Minibinder design against a yeast cell wall synthesis Kre9/Knh1-like N-terminal domain-containing protein from Agaricomycetes

Target sequence: MFAKVFLSALVAGAAFVRADPNPTEPGPGDVFNEGSNCRIVWEPDTTGVWKVMNIELMSGSNFQMNHITTVATVDATDAAQTVFEYPCPEVTPNSAIYFYQFTSPASSAIYWTTRFTIADASGKTTTPANPTQPDGQAIPWGGHW

Starting binder: DLILIHLIIQLIYLLAVLEIKRRAYEELREDAEKYQEQEKKEPKDPDANFEHNKRQRKIEKRINRELAAALAEFIEAEEEFFEALEEVLNA

A model of the two together, with the target as the first chain:
Amino acid sequence: MFAKVFLSALVAGAAFVRADPNPTEPGPGDVFNEGSNCRIVWEPDTTGVWKVMNIELMSGSNFQMNHITTVATVDATDAAQTVFEYPCPEVTPNSAIYFYQFTSPASSAIYWTTRFTIADASGKTTTPANPTQPDGQAIPWGGHW
Amino acid sequence: DLILIHLIIQLIYLLAVLEIKRRAYEELREDAEKYQEQEKKEPKDPDANFEHNKRQRKIEKRINRELAAALAEFIEAEEEFFEALEEVLNA
């Protein structure tokens, strides 16, 4: 009895790798139409820290990210809530320049989805004004709304 | 007398097994700690971060499965050792 309690206390506190939340959708090449269903998916936080997670719609370069709006605030520690769906906002331009940023007031860590497209209501898109990062990498980014 | 000698030999054997299982678990735990330290040095690039995190989450799940298995073996070895110890003490 005493030894089993001792072993459980020693090992349970240090044994396993825990992880912050991890966004999994949108992924590369995903397209959502304005006014239709936008979908965000993540793997839950297992550290217990991310009880408040802000999901922010973003654009811009890797060096000057542009915050558009906070679309949701969720409990990322809740393994039963790993999807958020909402009507896609009207955006300008309708290009593959958008991504989500995950933040929490309880953590200094920041996580992002890859960039995805918000098309107009009929599914039409435009080429991004800036198809490369400022350092010449071939990932699109936008400078305005 | 002979019974006690056999119980003590069994106890020594189980202690050796316990040490092997403890060491195996401790080595996996040390590897997991090194992995987590390396993770704190990742770059701030949304597109690279997405692919990195996908790969990283698979690694974390594997590490946790291995740790759980090694811990279970260590606990079993400890239980067998203490059962044998109890038999020696009651002989």

All structures and binding effects described here are computed, not measured.

Candidate 1. With N49Q and N53S in the binder's second helix, computed binding stays about level. N49 packs against target W112, whereas the longer glutamine packs against Y111 and hydrogen-bonds to the W112 backbone. Position 53 only grazes the target with either side chain. Other contacts come and go, and the starting design remains the parent, the best design so far.

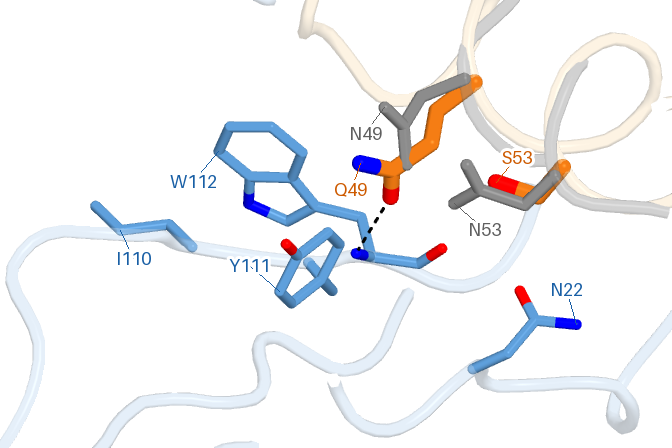
N49Q and N53S near target N22, I110, Y111 and W112, with old side chains gray, new ones orange and target residues blue. Here and below, any dashes link polar atoms that lie close in one sampled model; the description keeps to bonds found in a majority of the models.

Candidate 2. N64H, in the second helix, sends computed binding down. The parent's asparagine packs against target F16 and V17 and hydrogen-bonds to the V17 backbone. With histidine, the binder cannot be placed reliably on the target. The bulkier ring may be unable to reproduce the amide's close fit, and N64 stays.

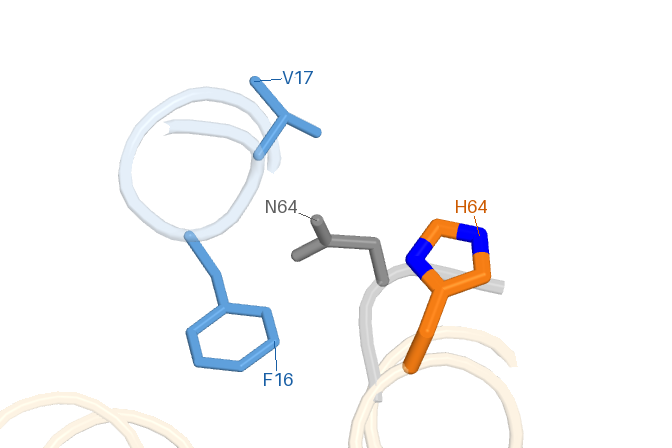
N64H beside target F16 and V17.

Candidate 3. A32I in the first helix and L67Q in the second leave computed binding essentially unchanged. Isoleucine reaches target A15 and V17, where alanine only brushes V17, and glutamine lies against target F16 as leucine does. Binder D45 and D47 each lose a hydrogen bond while E78 gains bonds to target S8. The extra hydrophobic contact brings no net benefit in this pair, and neither change is kept.

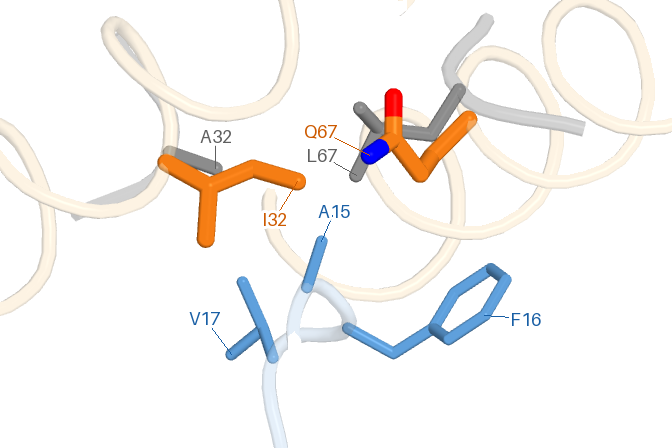
A32I and L67Q with target A15, F16 and V17.

Candidate 4. Computed binding holds steady with I75V. In the second helix, isoleucine touches target L7, while the shorter valine makes no lasting contact. That contact appears to contribute little, and the parent keeps I75.

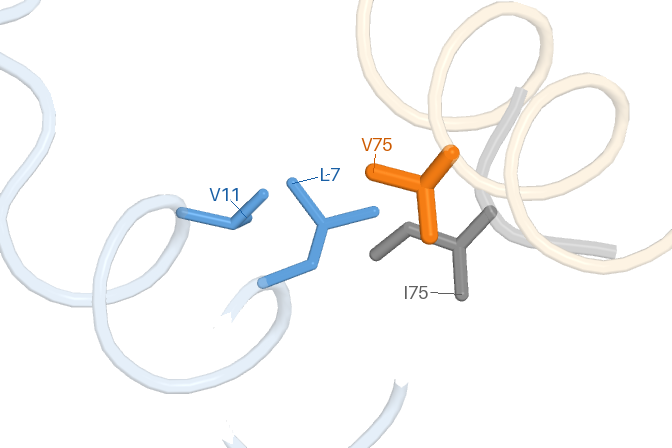
I75V near target L7 and V11.

Candidate 5. Y25F is made in the first helix, and computed binding goes up sharply. Tyrosine only skims target A15, but phenylalanine packs against both V11 and A15. Binder R29 also settles against target A15, and L71 against A12 and F16, although I75 leaves L7. Removing the hydroxyl plausibly lets this nonpolar stretch of the target nestle against both helices without burying a polar group. This candidate becomes the parent.

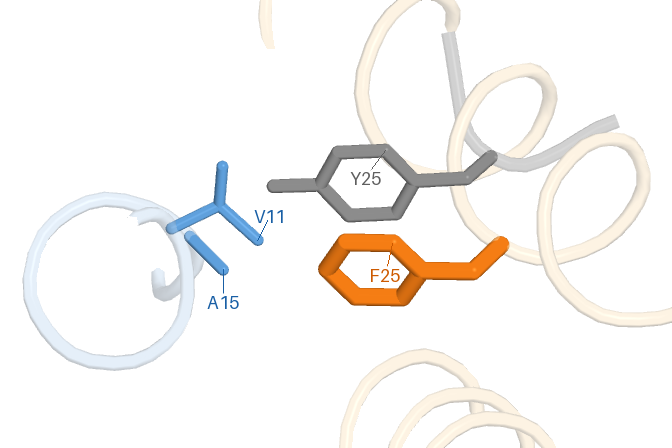
Y25F beside target V11 and A15.

Candidate 6. When K54M, R57K, E60L and N64R enter the second helix together, computed binding goes down steeply. In the parent, R57 packs against target A19 and N22 and hydrogen-bonds to the D20 backbone, E60 rests on V17, N64 holds F16 and V17, and K54 hardly reaches N22. No dependable arrangement of the complex emerges after the changes. Losing N64 is a suspect, given candidate 2, but the effects cannot be separated. All are discarded.

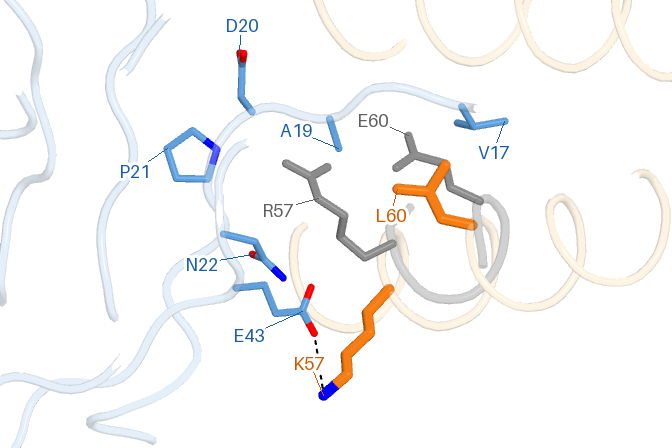
R57K and E60L with target V17, A19, D20, N22 and E43.

Candidate 7. Pairing F50Y with E86D, both in the second helix, brings computed binding down. F50 sits among target T24, G27, T113 and T114. Tyrosine keeps these neighbors, adds P28 and hydrogen-bonds to the T24 backbone, while D86 comes only faintly into contact with target M1 and K4. The added contacts do not explain the decline. Burying the hydroxyl may carry a cost, but neither change is tested alone, and the parent stands.

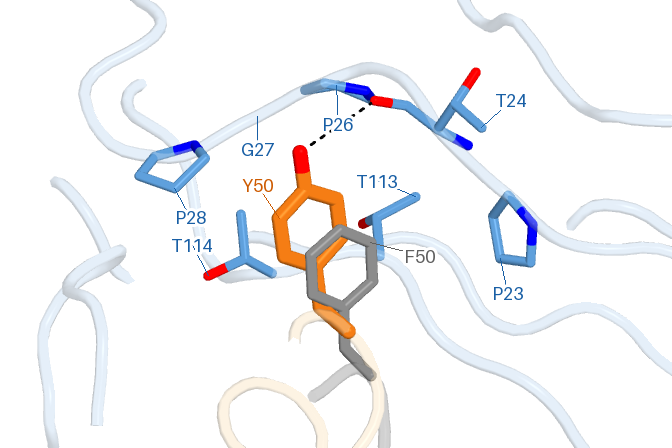
F50Y among target T24, G27, P28, T113 and T114.

Candidate 8. F25W, R57M, L67K and E78D together take computed binding far down. The model finds no trustworthy placement, so only the old contacts are known: F25 against target V11 and A15, R57 around A19, D20 and N22, L67 against F16, and E78 along F6, L7 and S8. Tryptophan may be too large, methionine lacks arginine's hydrogen-bonding group, and lysine brings charge beside an aromatic ring. Any of these could contribute, and none of the changes carries forward.

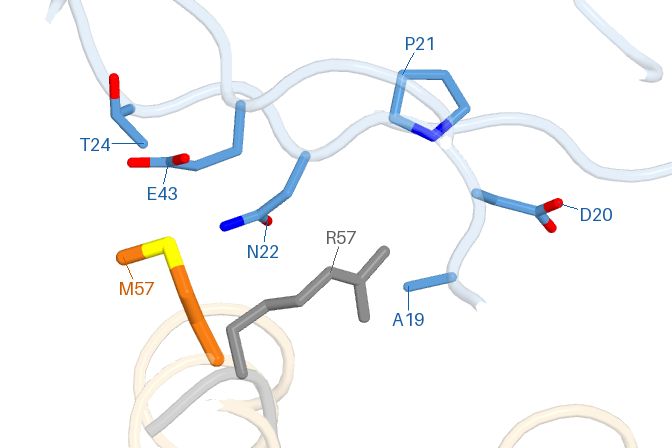
R57M near target A19, D20, N22 and E43.

Candidate 9. Computed binding goes up with N49Q and E86D. Where N49 simply packs against target W112, glutamine packs against Y111 and W112 and hydrogen-bonds to the backbones of I110 and W112. D86 forms a salt bridge with target K4, whereas E86 has no stable partner. Both changes offer a plausible gain, but each has appeared earlier in another pairing without improvement, so the credit belongs to the combination. It becomes the parent.

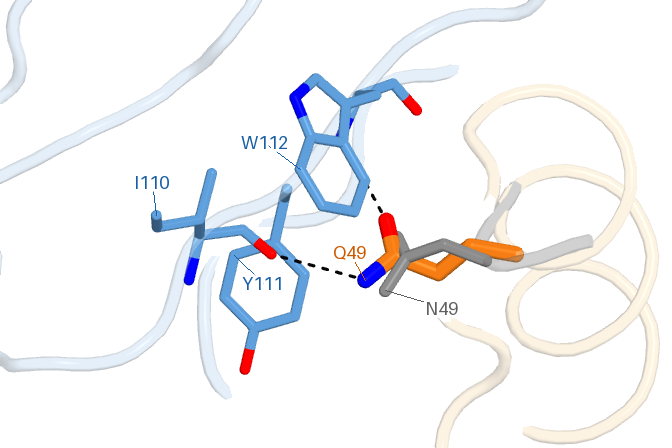
N49Q alongside target I110, Y111 and W112.

Candidate 10. K44F, in the loop between the binder's helices, accompanies the reversal Q49N, and computed binding goes down. Lysine lightly touches target M65 and W112, while phenylalanine packs against N62 and F63 instead. Asparagine retains the packing and backbone bond at target W112 but loses I110 and Y111, although binder N53 picks up Y111. This is consistent with glutamine's longer reach being useful, though K44F could also be responsible. K44 and Q49 remain.

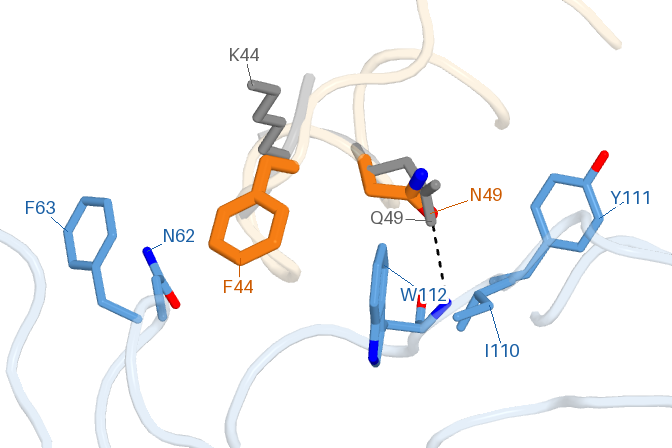
K44F and Q49N with target N62, F63, I110, Y111 and W112.

Candidate 11. N90D makes no appreciable difference to computed binding. This position, at the end of the second helix, has no persistent target contact as either amide or acid, which probably explains the tolerance. The parent is unchanged.

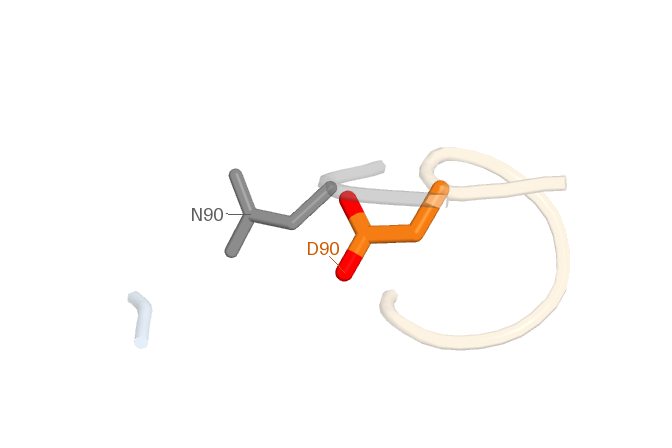
N90D, with no target residue close enough to be drawn.

Candidate 12. With L71T in the second helix, computed binding goes down by a large margin. Leucine packs against target A12 and F16, but threonine scarcely reaches V11 and A12. Further along the helix, F74 loses target S8, and E78 loses its packing on F6 and its bond to the L7 backbone. A short, polar side chain seems to loosen the hold on this whole hydrophobic stretch. L71 is retained.

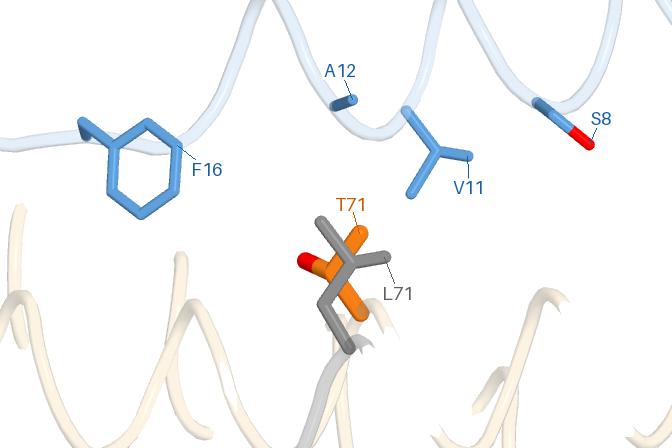
L71T near target S8, V11, A12 and F16.

Candidate 13. Y35L, in the first helix, moves computed binding down. Tyrosine packs against target V17, and leucine fails to maintain any contact. Binder Q36 also loses V17, while D45 and P46 lose packing against target N62 and F99. The ring's reach may help seat the binder beyond its own immediate contact, and Y35 stays.

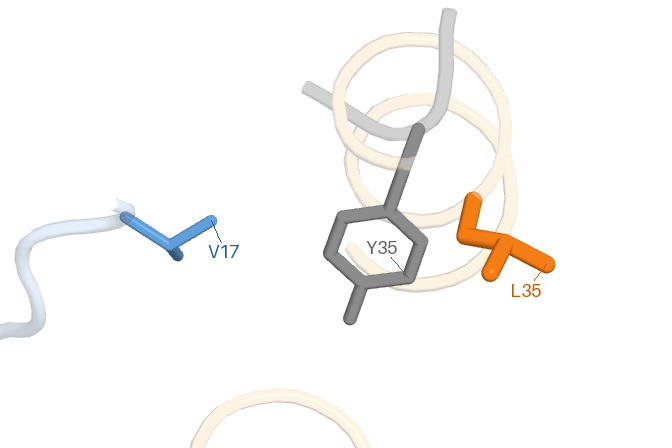
Y35L beside target V17.

Candidate 14. L28A and R29Q in the first helix join E78D and N90D in the second, and computed binding goes up. R29 packs against target A15, while glutamine packs against A14 and A15 and hydrogen-bonds to the A15 backbone. D78 keeps contact with target L7 but gives up glutamate's hydrogen bonds and its packing on F6 and S8. Positions 28 and 90 make no steady contact before or after.

The surrounding contacts shift too: binder F25 moves from target V11 and A15 to A14, I75 gains L7 and V11, and L71 leaves A12. The new backbone bond is an appealing explanation, but no candidate isolates it. All four changes pass into the new parent.

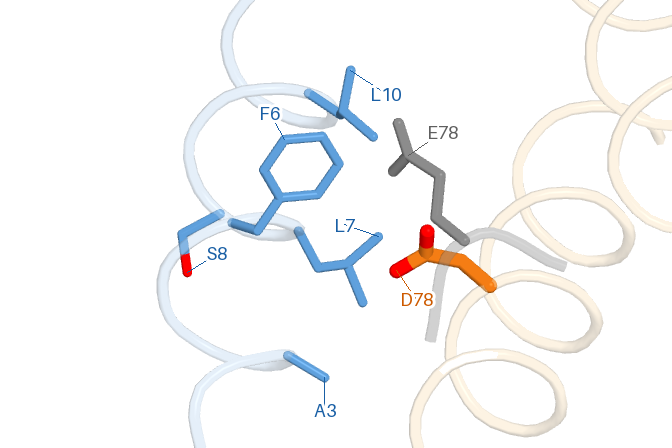
E78D with target A3, F6, L7, S8 and L10.

Candidate 15. After F25A, computed binding is about where it was. The ring's contact with target A14 disappears, and binder L71 now packs against A14 and F16, perhaps compensating. The ring is therefore dispensable in this parent, which suggests that the gain in candidate 5 may owe more to losing the hydroxyl than to phenylalanine's own packing. F25 stays in the parent.

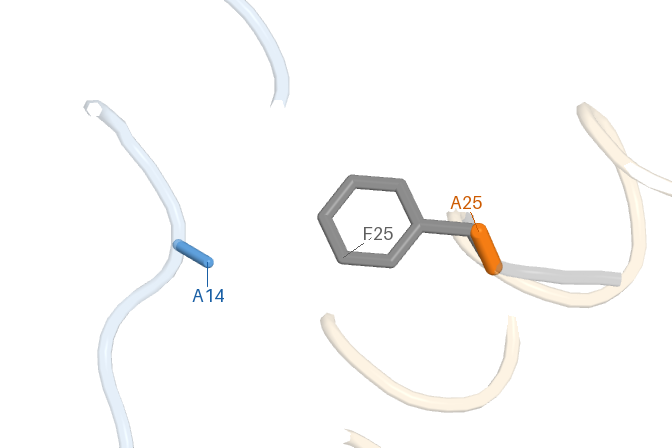
F25A near target A14.

Candidate 16. D45N in the loop and P46G at the start of the second helix push computed binding down. Asparagine still packs against target N62 but trades aspartate's hydrogen bond there for one to Q137. Proline packs against target M65, F99 and W112, whereas glycine only grazes W112, T113 and T114. Binder D47 gains target I139, and I75 loses L7 and V11. Losing proline's nonpolar ring and rigidity is a likely cause, though D45N may share the cost. Both changes are dropped.

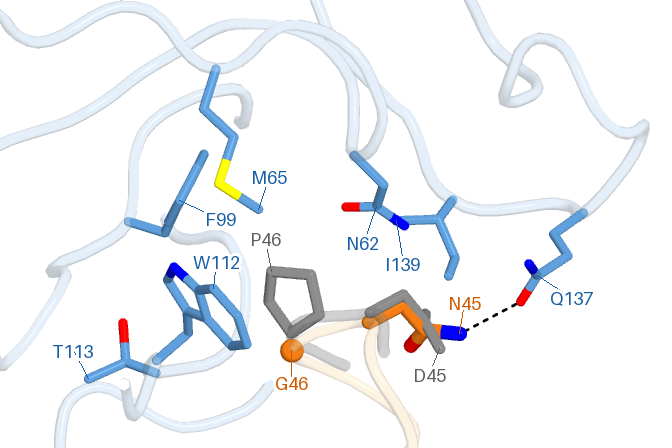
D45N and P46G with target N62, M65, F99, W112 and Q137.

Candidate 17. Under F50M and L71F, both in the second helix, computed binding goes down heavily. Of the F50 contacts with target T24, G27, T113 and T114, methionine keeps only T114. L71 lies loosely by target A14 and F16 in this parent, and phenylalanine packs against V11 instead, as binder F25 loses A14 and I75 loses V11. A flexible chain may fill the F50 site poorly, and a ring at 71 may displace the target, but their shares are unknown. Neither is adopted.

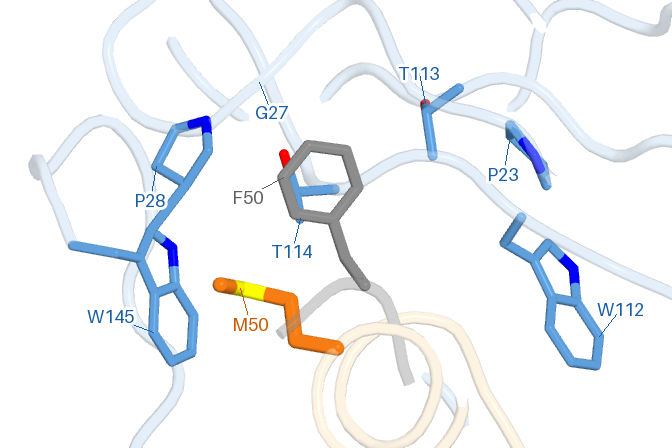
F50M among target G27, P28, W112, T113 and T114.

The best design is candidate 14, carrying Y25F, L28A, R29Q, N49Q, E78D, E86D and N90D. Its predicted binding is far better than that of the start, and its interface is modelled with confidence.

Final binder: DLILIHLIIQLIYLLAVLEIKRRAFEEAQEDAEKYQEQEKKEPKDPDAQFEHNKRQRKIEKRINRELAAALAEFIEADEEFFEALDEVLDA

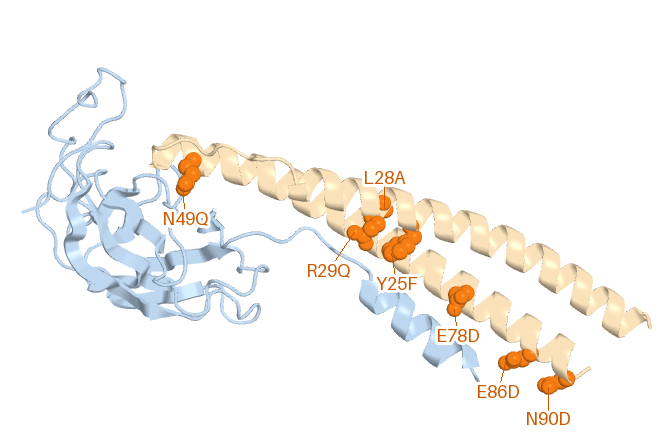
The final complex, with the target pale blue, the binder pale orange and side chains that differ from the start shown as orange spheres.

The predictions favor a binder that grips two regions of this target. Along the target's hydrophobic N-terminal stretch, through V17, single changes give the clearest guidance: leucine at binder position 71, tyrosine at 35, a small amide at 64 to bond with the V17 backbone, and a nonpolar residue at 25, where phenylalanine or, in the final design, alanine serves. Q29 adds a backbone bond to target A15.

In the second region, the favored design sets P46 against target M65, F99 and W112, and F50 among T24, G27, T113 and T114. Q49 bonds to the target backbone at I110 and W112, D47 pairs with target R115, and R57 and K61 pair with target E43. These preferences are less certain, resting on combined changes or modelled contacts alone.

The predictions argue against tyrosine at 25, leucine at 35, histidine at 64 and threonine at 71, and more tentatively against replacing P46, F50 or R57. Positions 75 and 90 tolerate conservative changes, and extra contacts alone do not guarantee better computed binding.